# Fitting a Nanobody to the Ribosome-Associated Inhibitor RaiA

An arginine sits on a loop of RaiA, a ribosome-associated translation inhibitor from a Lentisphaerota bacterium. Around it lie lysines, a proline and a helix bearing a leucine and a tyrosine. What should a nanobody offer such a surface? Every structure and every effect on binding described here comes from computation, with no experiment behind it.

The target: MQIEVTARHVSVNAELQARAQAKAEALLKEFPKIEHIHIVLDRERSMYVVEYAVQHKRVPIINGSDTNENMITASDNAYNKVWSQLRKHYDKLYGFHRERSTIREPNA

The starting nanobody: EVQLVESGGGLVQAGGSLRLSCAASGSLASIEIAGWYRQAPGKQRVVVASINSKGSTVYSNSVKGRFTISRDNAKNTVYLQMNSLKPEDTAVYYCWLEDASDNDYWGQGTQVTVSS

The predicted pose of the binder on its target:
């Protein structure tokens, strides 16, 4: 199990690193059998670029990226793109076996 | 003790076709999910195609429309039909099976070389 965060043309502070790590850990928890997650944090001129690359045992490698003037927004958008692709492929291969057996706790 | 026997690899000209087979030798309860990976020189291993016990399939974008994964449940065998082969398809192809008890089984890999 590996999580890798790479910074290019940006300074990565402890908070940004921790946020990226937490996003990767959330993916691992939701989608068993992920083998590697690589997050690239980059800057091109005045814009931030965030890219996720996810390697899963049963699903073709999934990439998602976004460009935004705000790094947090770029990161969240890239995450959502990868999450959506993972959900689609995962449900196609595993069906709803796990979903039907899971009891969701209410948020209150 | 279960072994996966891969066959069908080899050398082929661009535009040609190959059919890979992956058969389990030994006892298996059933194949729940099966797939093919490939690893080109200097690259990481990636999933090419996967198929579940109900016949649902997932393909990488680079092979969609050219490769077809299928399975014969009675024989515990998984196939990968590779058409319109390109030099970039050159790699070692590995099959993988997950049985009903969540056990993983791996093939030794078979070389596919596509020449122009």
């Amino acid at each position: 199990m590996q999580i890798e965060v790479t910074a290019r043309h940006v300074s990565v502070n402890a908070e940004l690193q921790a946020r990226a790590q937490a996003k990767a850990e959330a993916l691992l928890k939701e989608f068993p059998k992920i083998e590697h997650i690589h997050i690239v944090l980059d800057r091109e001129r005045s814009m931030y670029v965030v890219e996720y690359a996810v390697q899963h045992k049963r699903v073709p490698i999934i990439n998602g990226s976004d460009t935004n003037e705000n790094m947090i927004t770029a990161s969240d958008n890239a995450y959502n793109k990868v999450w959506s692709q993972l959900r689609k492929h995962y449900d196609k291969l595993y069906g709803f076996h796990r979903e039907r057996s899971t009891i969701r706790e209410p948020n209150a | 003790e279960v072994q996966l026997v891969e066959s069908g690899g080899g050398l082929v000209q661009a535009g040609g076709s190959l059919r890979l087979s992956c058969a389990a030798s030994g006892s298996l309860a059933s194949i729940e999910i099966a797939g093919w990976y490939r690893q080109a020189p200097g690259k990481q291993r990636v999933v090419v195609a996967s198929i579940n016990s109900k016949g649902s399939t997932v393909y990488s974008n680079s092979v969609k429309g050219r490769f077809t994964i299928s399975r014969d449940n009675a024989k515990n065998t998984v196939y990968l039909q590779m058409n319109s082969l390109k030099p970039e398809d050159t790699a070692v192809y590995y099959c993988w099976l997950e049985d009903a008890s969540d056990n993983d089984y791996w093939g030794q890999g078979t070389q596919v070389t596509v020449s122009s």

Numbering runs sequentially along each chain, without an antibody scheme. At the outset, the binder's acidic CDR3 meets that arginine, target R58, along with target K33 and K57. CDR1 and CDR2 rest against the helix, while framework residues cover the loop. Each candidate makes replacements in the working design, the best nanobody so far.

## CDR2 and the basic loops

What happens when CDR2 takes I51E, N52T and Y59V together? The set is predicted to be deleterious and is dropped. Binder I51 and Y59 only graze RaiA, but N52 hydrogen-bonds to the backbone of target K92 and L93. Threonine may not reach as far, though the candidate cannot be placed reliably and no single replacement is isolated.

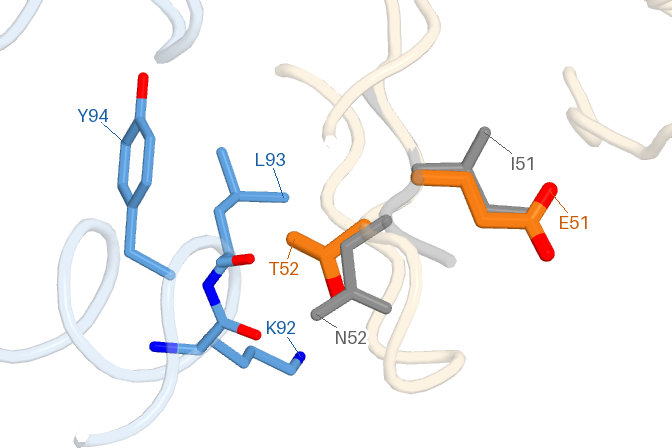
N52T and I51E, overlaid on the earlier pose, with old side chains gray, new ones orange and target K92, L93 and Y94 blue. Only one of the repeated predictions is pictured each time, with dashes for its possible hydrogen bonds; the discussion ignores those that don't recur across predictions.

How about T57I, in the same loop? It is predicted to be neutral, so threonine stays. Both residues hydrogen-bond to target K92 through their backbone, which probably explains the indifference.

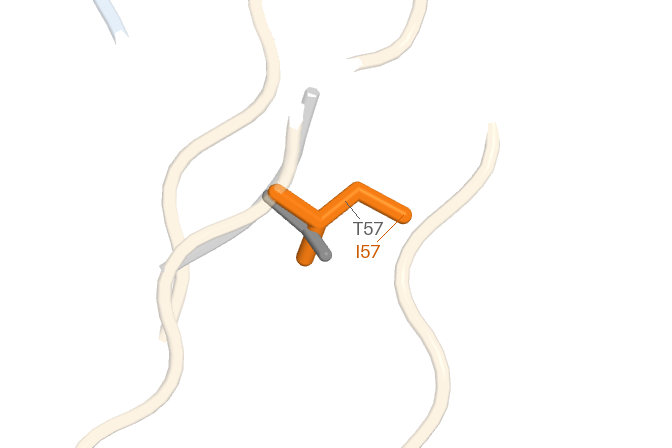
T57I, with no target residue near enough to be drawn.

What does E98L do in CDR3? Predicted affinity decreases, and glutamate is retained. Binder E98 forms salt bridges with target K33 and R58. No dependable structure emerges for the candidate, but leucine has no charge to offer either partner.

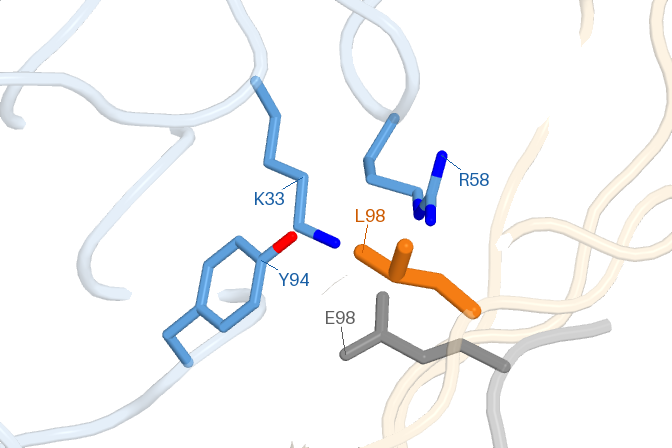
E98L, overlaid on the earlier pose, beside target K33, R58 and Y94.

And S50H, back in CDR2? This candidate is less likely to bind, by the model, and is set aside. Binder S50 hydrogen-bonds to the backbone of target R58 and nestles against target L93. A ring may not fit between loop and helix, although its placement is uncertain.

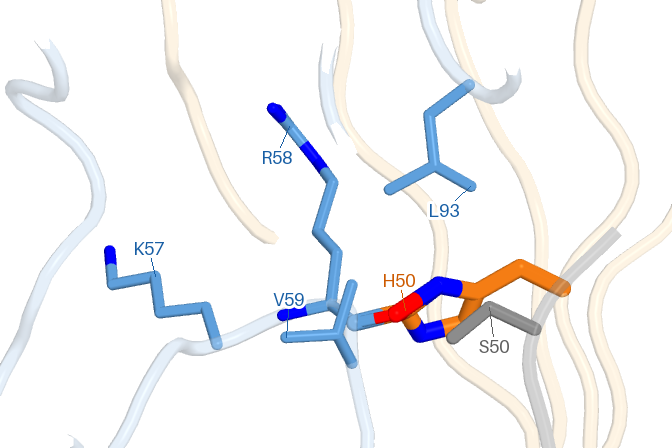
S50H among target K57, R58, V59 and L93.

What of V58I paired with D104L? The result is a poorer predicted binder, so the starting sequence stands. Binder V58 lies against target P60, H89, K92 and L93, while binder D104 pairs with the charges of target K57 and R58. Crowding, lost charge or both could be responsible, and there is no trustworthy pose to decide.

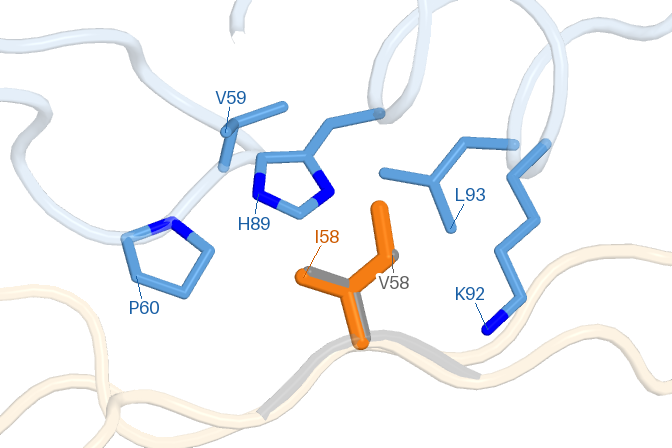
V58I, overlaid on the earlier pose, with target V59, P60, H89, K92 and L93.

## Around the arginine and the helix

How does the nanobody respond to W96D in CDR3? The replacement is predicted to be beneficial and enters the working design. Tryptophan merely leans on target R58, whereas aspartate forms a salt bridge with it, a plausible source of the gain. Binder Y37 also acquires a hydrogen bond to that arginine, while binder V47 loses touch with target V59.

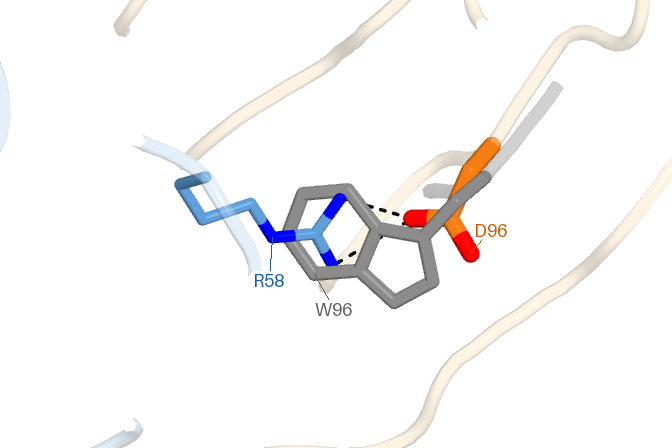
W96D next to target R58.

What follows from I33L in CDR1 together with D96S? Predicted affinity increases, and both are carried forward. Binder I33 touches target R58 and Y94, whereas leucine settles against target L93 and Y94, suitably hydrophobic company. Serine trades the salt bridge to target R58 for a hydrogen bond, and binder V47 regains target V59. Neither replacement can claim the credit alone.

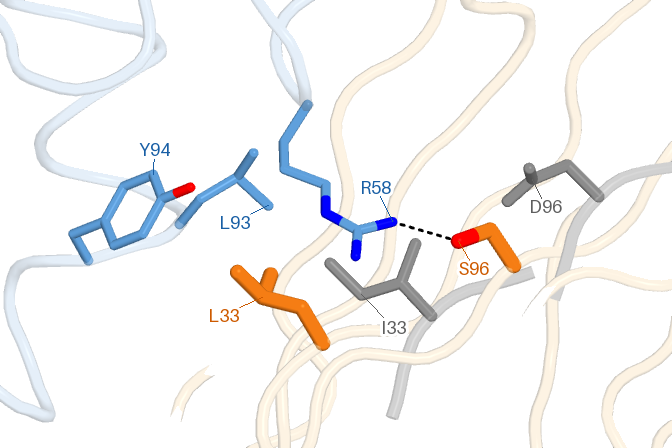
I33L and D96S with target R58, L93 and Y94.

Where do N52Y, E98Q and D102K lead? They are predicted to be severely damaging and are discarded. The candidate has no credible pose, so the old contacts are our only guide. Tyrosine removes the amide that bonds to the target's helix backbone, glutamine cancels the charge facing target K33 and R58, and lysine puts a positive charge where an aspartate pairs with target K33.

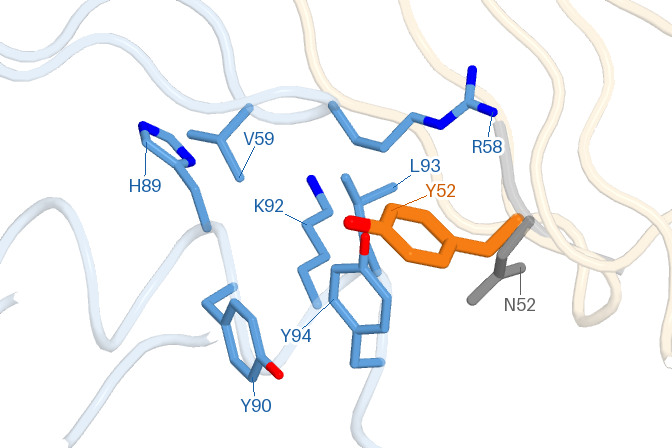
N52Y, overlaid on the earlier pose, with target residues including K92, L93 and Y94.

What about E32S, S50Y and E98Y? This is a far poorer predicted binder, and it goes no further. Binder E32 only brushes target H97, so suspicion falls on the tyrosines: one replaces the small serine between the target's loop and helix, the other an acid paired with target K33 and R58. Without a reliable structure, that remains inference.

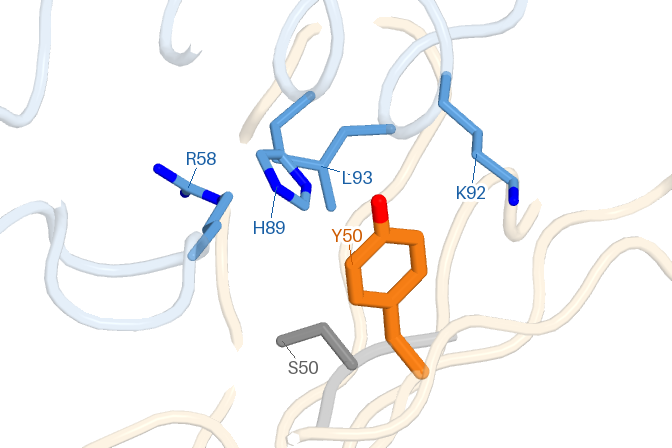
S50Y with target R58, H89, K92 and L93.

Does S96Q, one polar side chain for another, matter? Predicted affinity decreases sharply, so serine remains. Binder S96 hydrogen-bonds to target R58. Glutamine could do so in principle, but its length may put the amide out of register, and the model cannot settle on a pose.

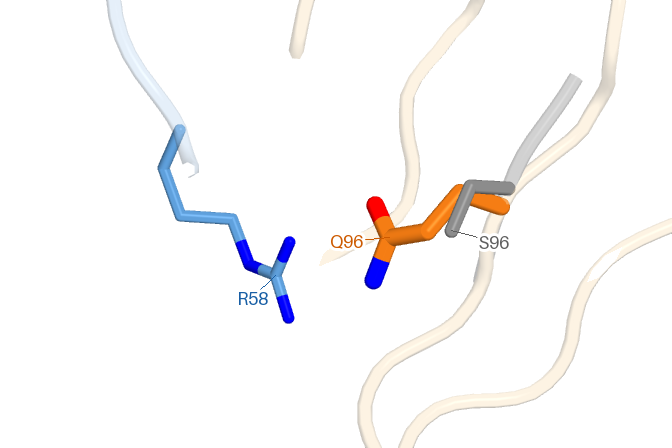
S96Q beside target R58.

How do L33V and D104I fare? The candidate is much less likely to bind, by the model, and is rejected. Its placement is unresolved, but valine may fall short of target L93 and Y94, and isoleucine cannot keep the salt bridges to target K57 and R58. A hydrophobic residue at binder position 104 again accompanies a loss, again with a companion replacement.

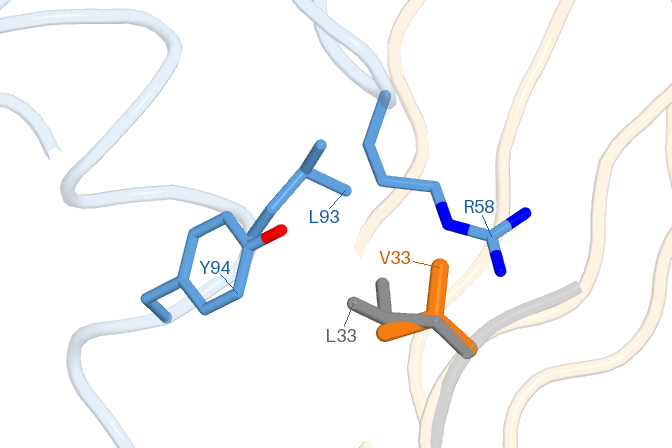
L33V, overlaid on the earlier pose, near target R58, L93 and Y94.

## The helix lysine and the CDR3 acids

What does S56D bring to CDR2? It is predicted to be tolerated, without gain, and is not adopted. Aspartate rests against target K92 just as serine does, and no salt bridge appears despite the opposite charges.

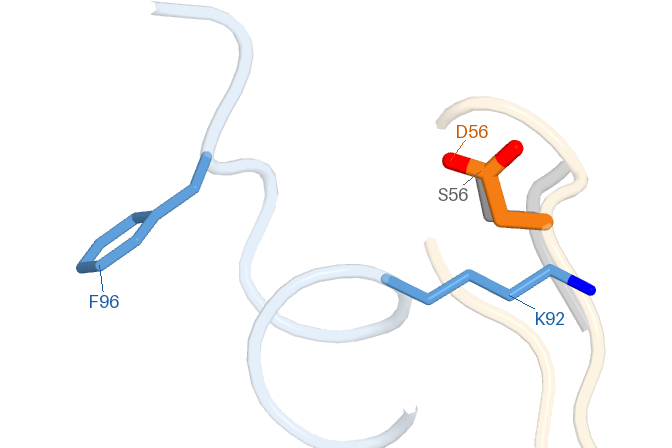
S56D with target K92 and F96.

And S56G at the same spot? Glycine is predicted to be deleterious, so serine stays. It only skims target K92 and L93, and binder T57 loses its backbone hydrogen bond to that lysine, although binder L33 picks up target R58. A side chain here, whether serine or aspartate, may steady the loop.

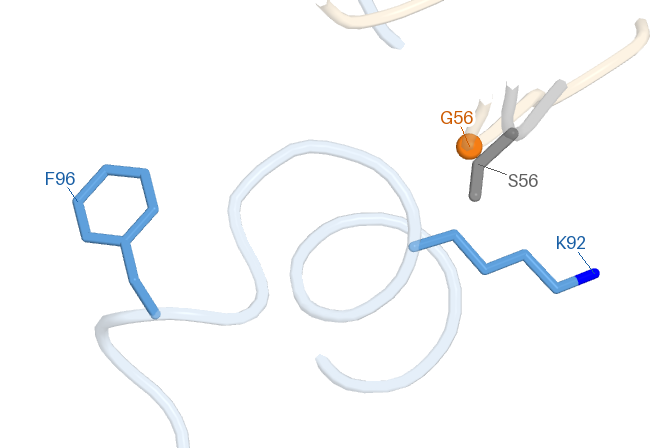
S56G with target K92 and F96.

What if two acids are shortened, through E32D and E98D? Predicted affinity decreases, and the pair is left behind. Binder position 32 loses its faint touch on target H97, and position 98 switches its salt bridges from target K33 and R58 to target K57 and R58. Binder S96 gains a backbone hydrogen bond to the arginine, while binder V58 slips off target K92. These mixed changes do not clearly explain the loss.

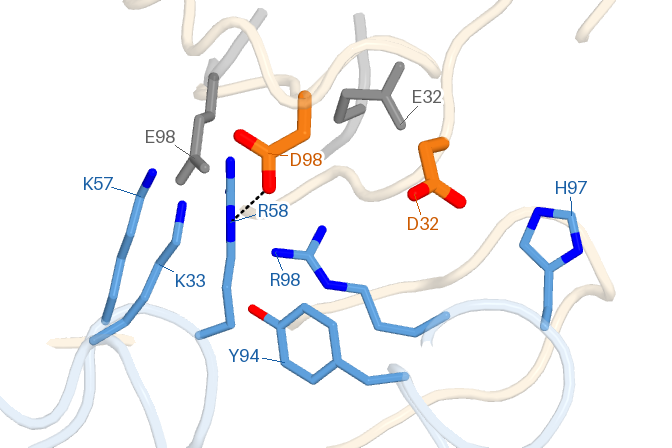
E98D and E32D with target residues including K33, K57, R58 and H97.

What comes of combining S56D, T57A and E98D? The trio is predicted to be advantageous and joins the working design. Binder D56 and A57 preserve the existing contacts with target K92, and binder D98 again bridges to target K57 and R58. That arginine gains a hydrogen bond from the backbone of binder S96 and contact with binder S50, but loses its salt bridge to binder D104. Since S56D alone is neutral and E98D also appears in a losing pair, the credit goes to the combination.

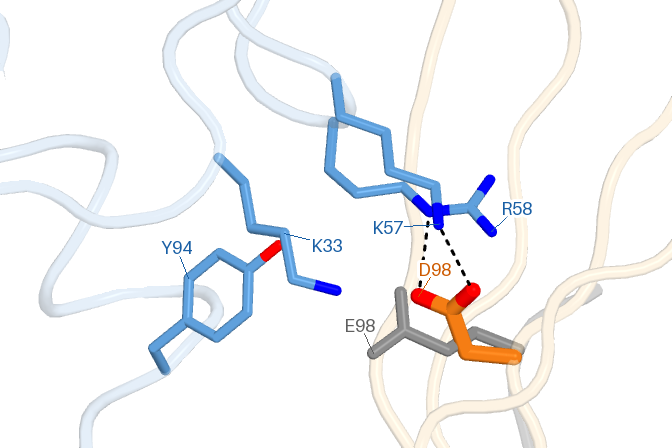
E98D among target K33, K57, R58 and Y94.

## CDR2 and the base of CDR3

How does the working design take D56K with S96W? The pair is predicted to be strongly deleterious and is not kept. No convincing pose is found, but lysine would face a like charge in target K92, and tryptophan removes the hydroxyl that bonds to target R58.

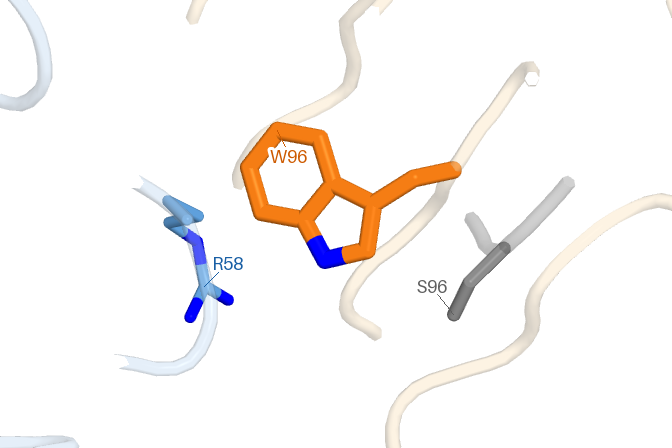
S96W beside target R58.

What does N52W do by itself? It gives a much poorer predicted binder, so asparagine stays. Binder N52 touches target L93 and hydrogen-bonds to the backbone of target K92 and L93. An indole probably cannot sit so close to the helix, though the candidate's own geometry is uncertain.

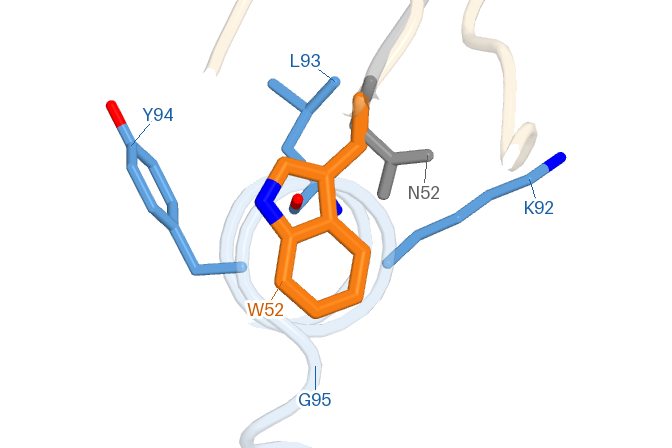
N52W with target K92, L93, Y94 and G95.

What if D56S, A57T and S96W restore three starting residues? Predicted affinity decreases steeply, and the working design is unchanged. Serine and threonine make the same contacts with target K92 in earlier designs, which points toward tryptophan disturbing the hydrogen bonds to target R58. Yet the starting nanobody accommodates W96, so its surroundings may matter, and no reliable pose settles the question.

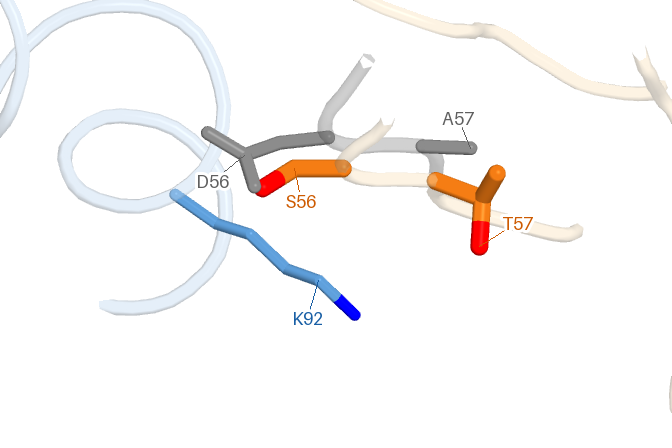
D56S and A57T next to target K92.

## The whole interface

The best design carries I33L, S56D, T57A, W96S and E98D. It is a far better predicted binder than the start, and its interface is modelled with moderate confidence.

Its sequence: EVQLVESGGGLVQAGGSLRLSCAASGSLASIELAGWYRQAPGKQRVVVASINSKGDAVYSNSVKGRFTISRDNAKNTVYLQMNSLKPEDTAVYYCSLDDASDNDYWGQGTQVTVSS

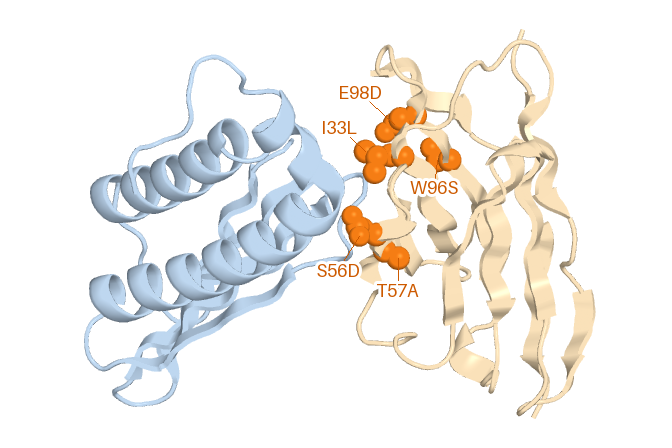
The final complex, with RaiA pale blue, the nanobody pale orange and side chains that differ from the start as orange spheres.

So what does RaiA want from a binder? The predictions favor surrounding target R58 with polar partners: binder Y37, small serines at positions 50 and 96, and an acid at 98. They also favor keeping binder D102 and D104 opposite target K33 and K57.

Along the helix, they favor binder N52 for its backbone hydrogen bonds, a leucine at binder position 33 against target L93 and Y94, and serine or aspartate at binder position 56. Binder position 57 works through its backbone and accepts varied side chains, while binder V47 and V58 give hydrophobic cover to target P60.

The predictions disfavor rings at binder positions 50 and 52, glutamine or tryptophan at 96, glycine at 56, and loss of the CDR3 acids, although the evidence for 102 and 104 comes only from combined replacements.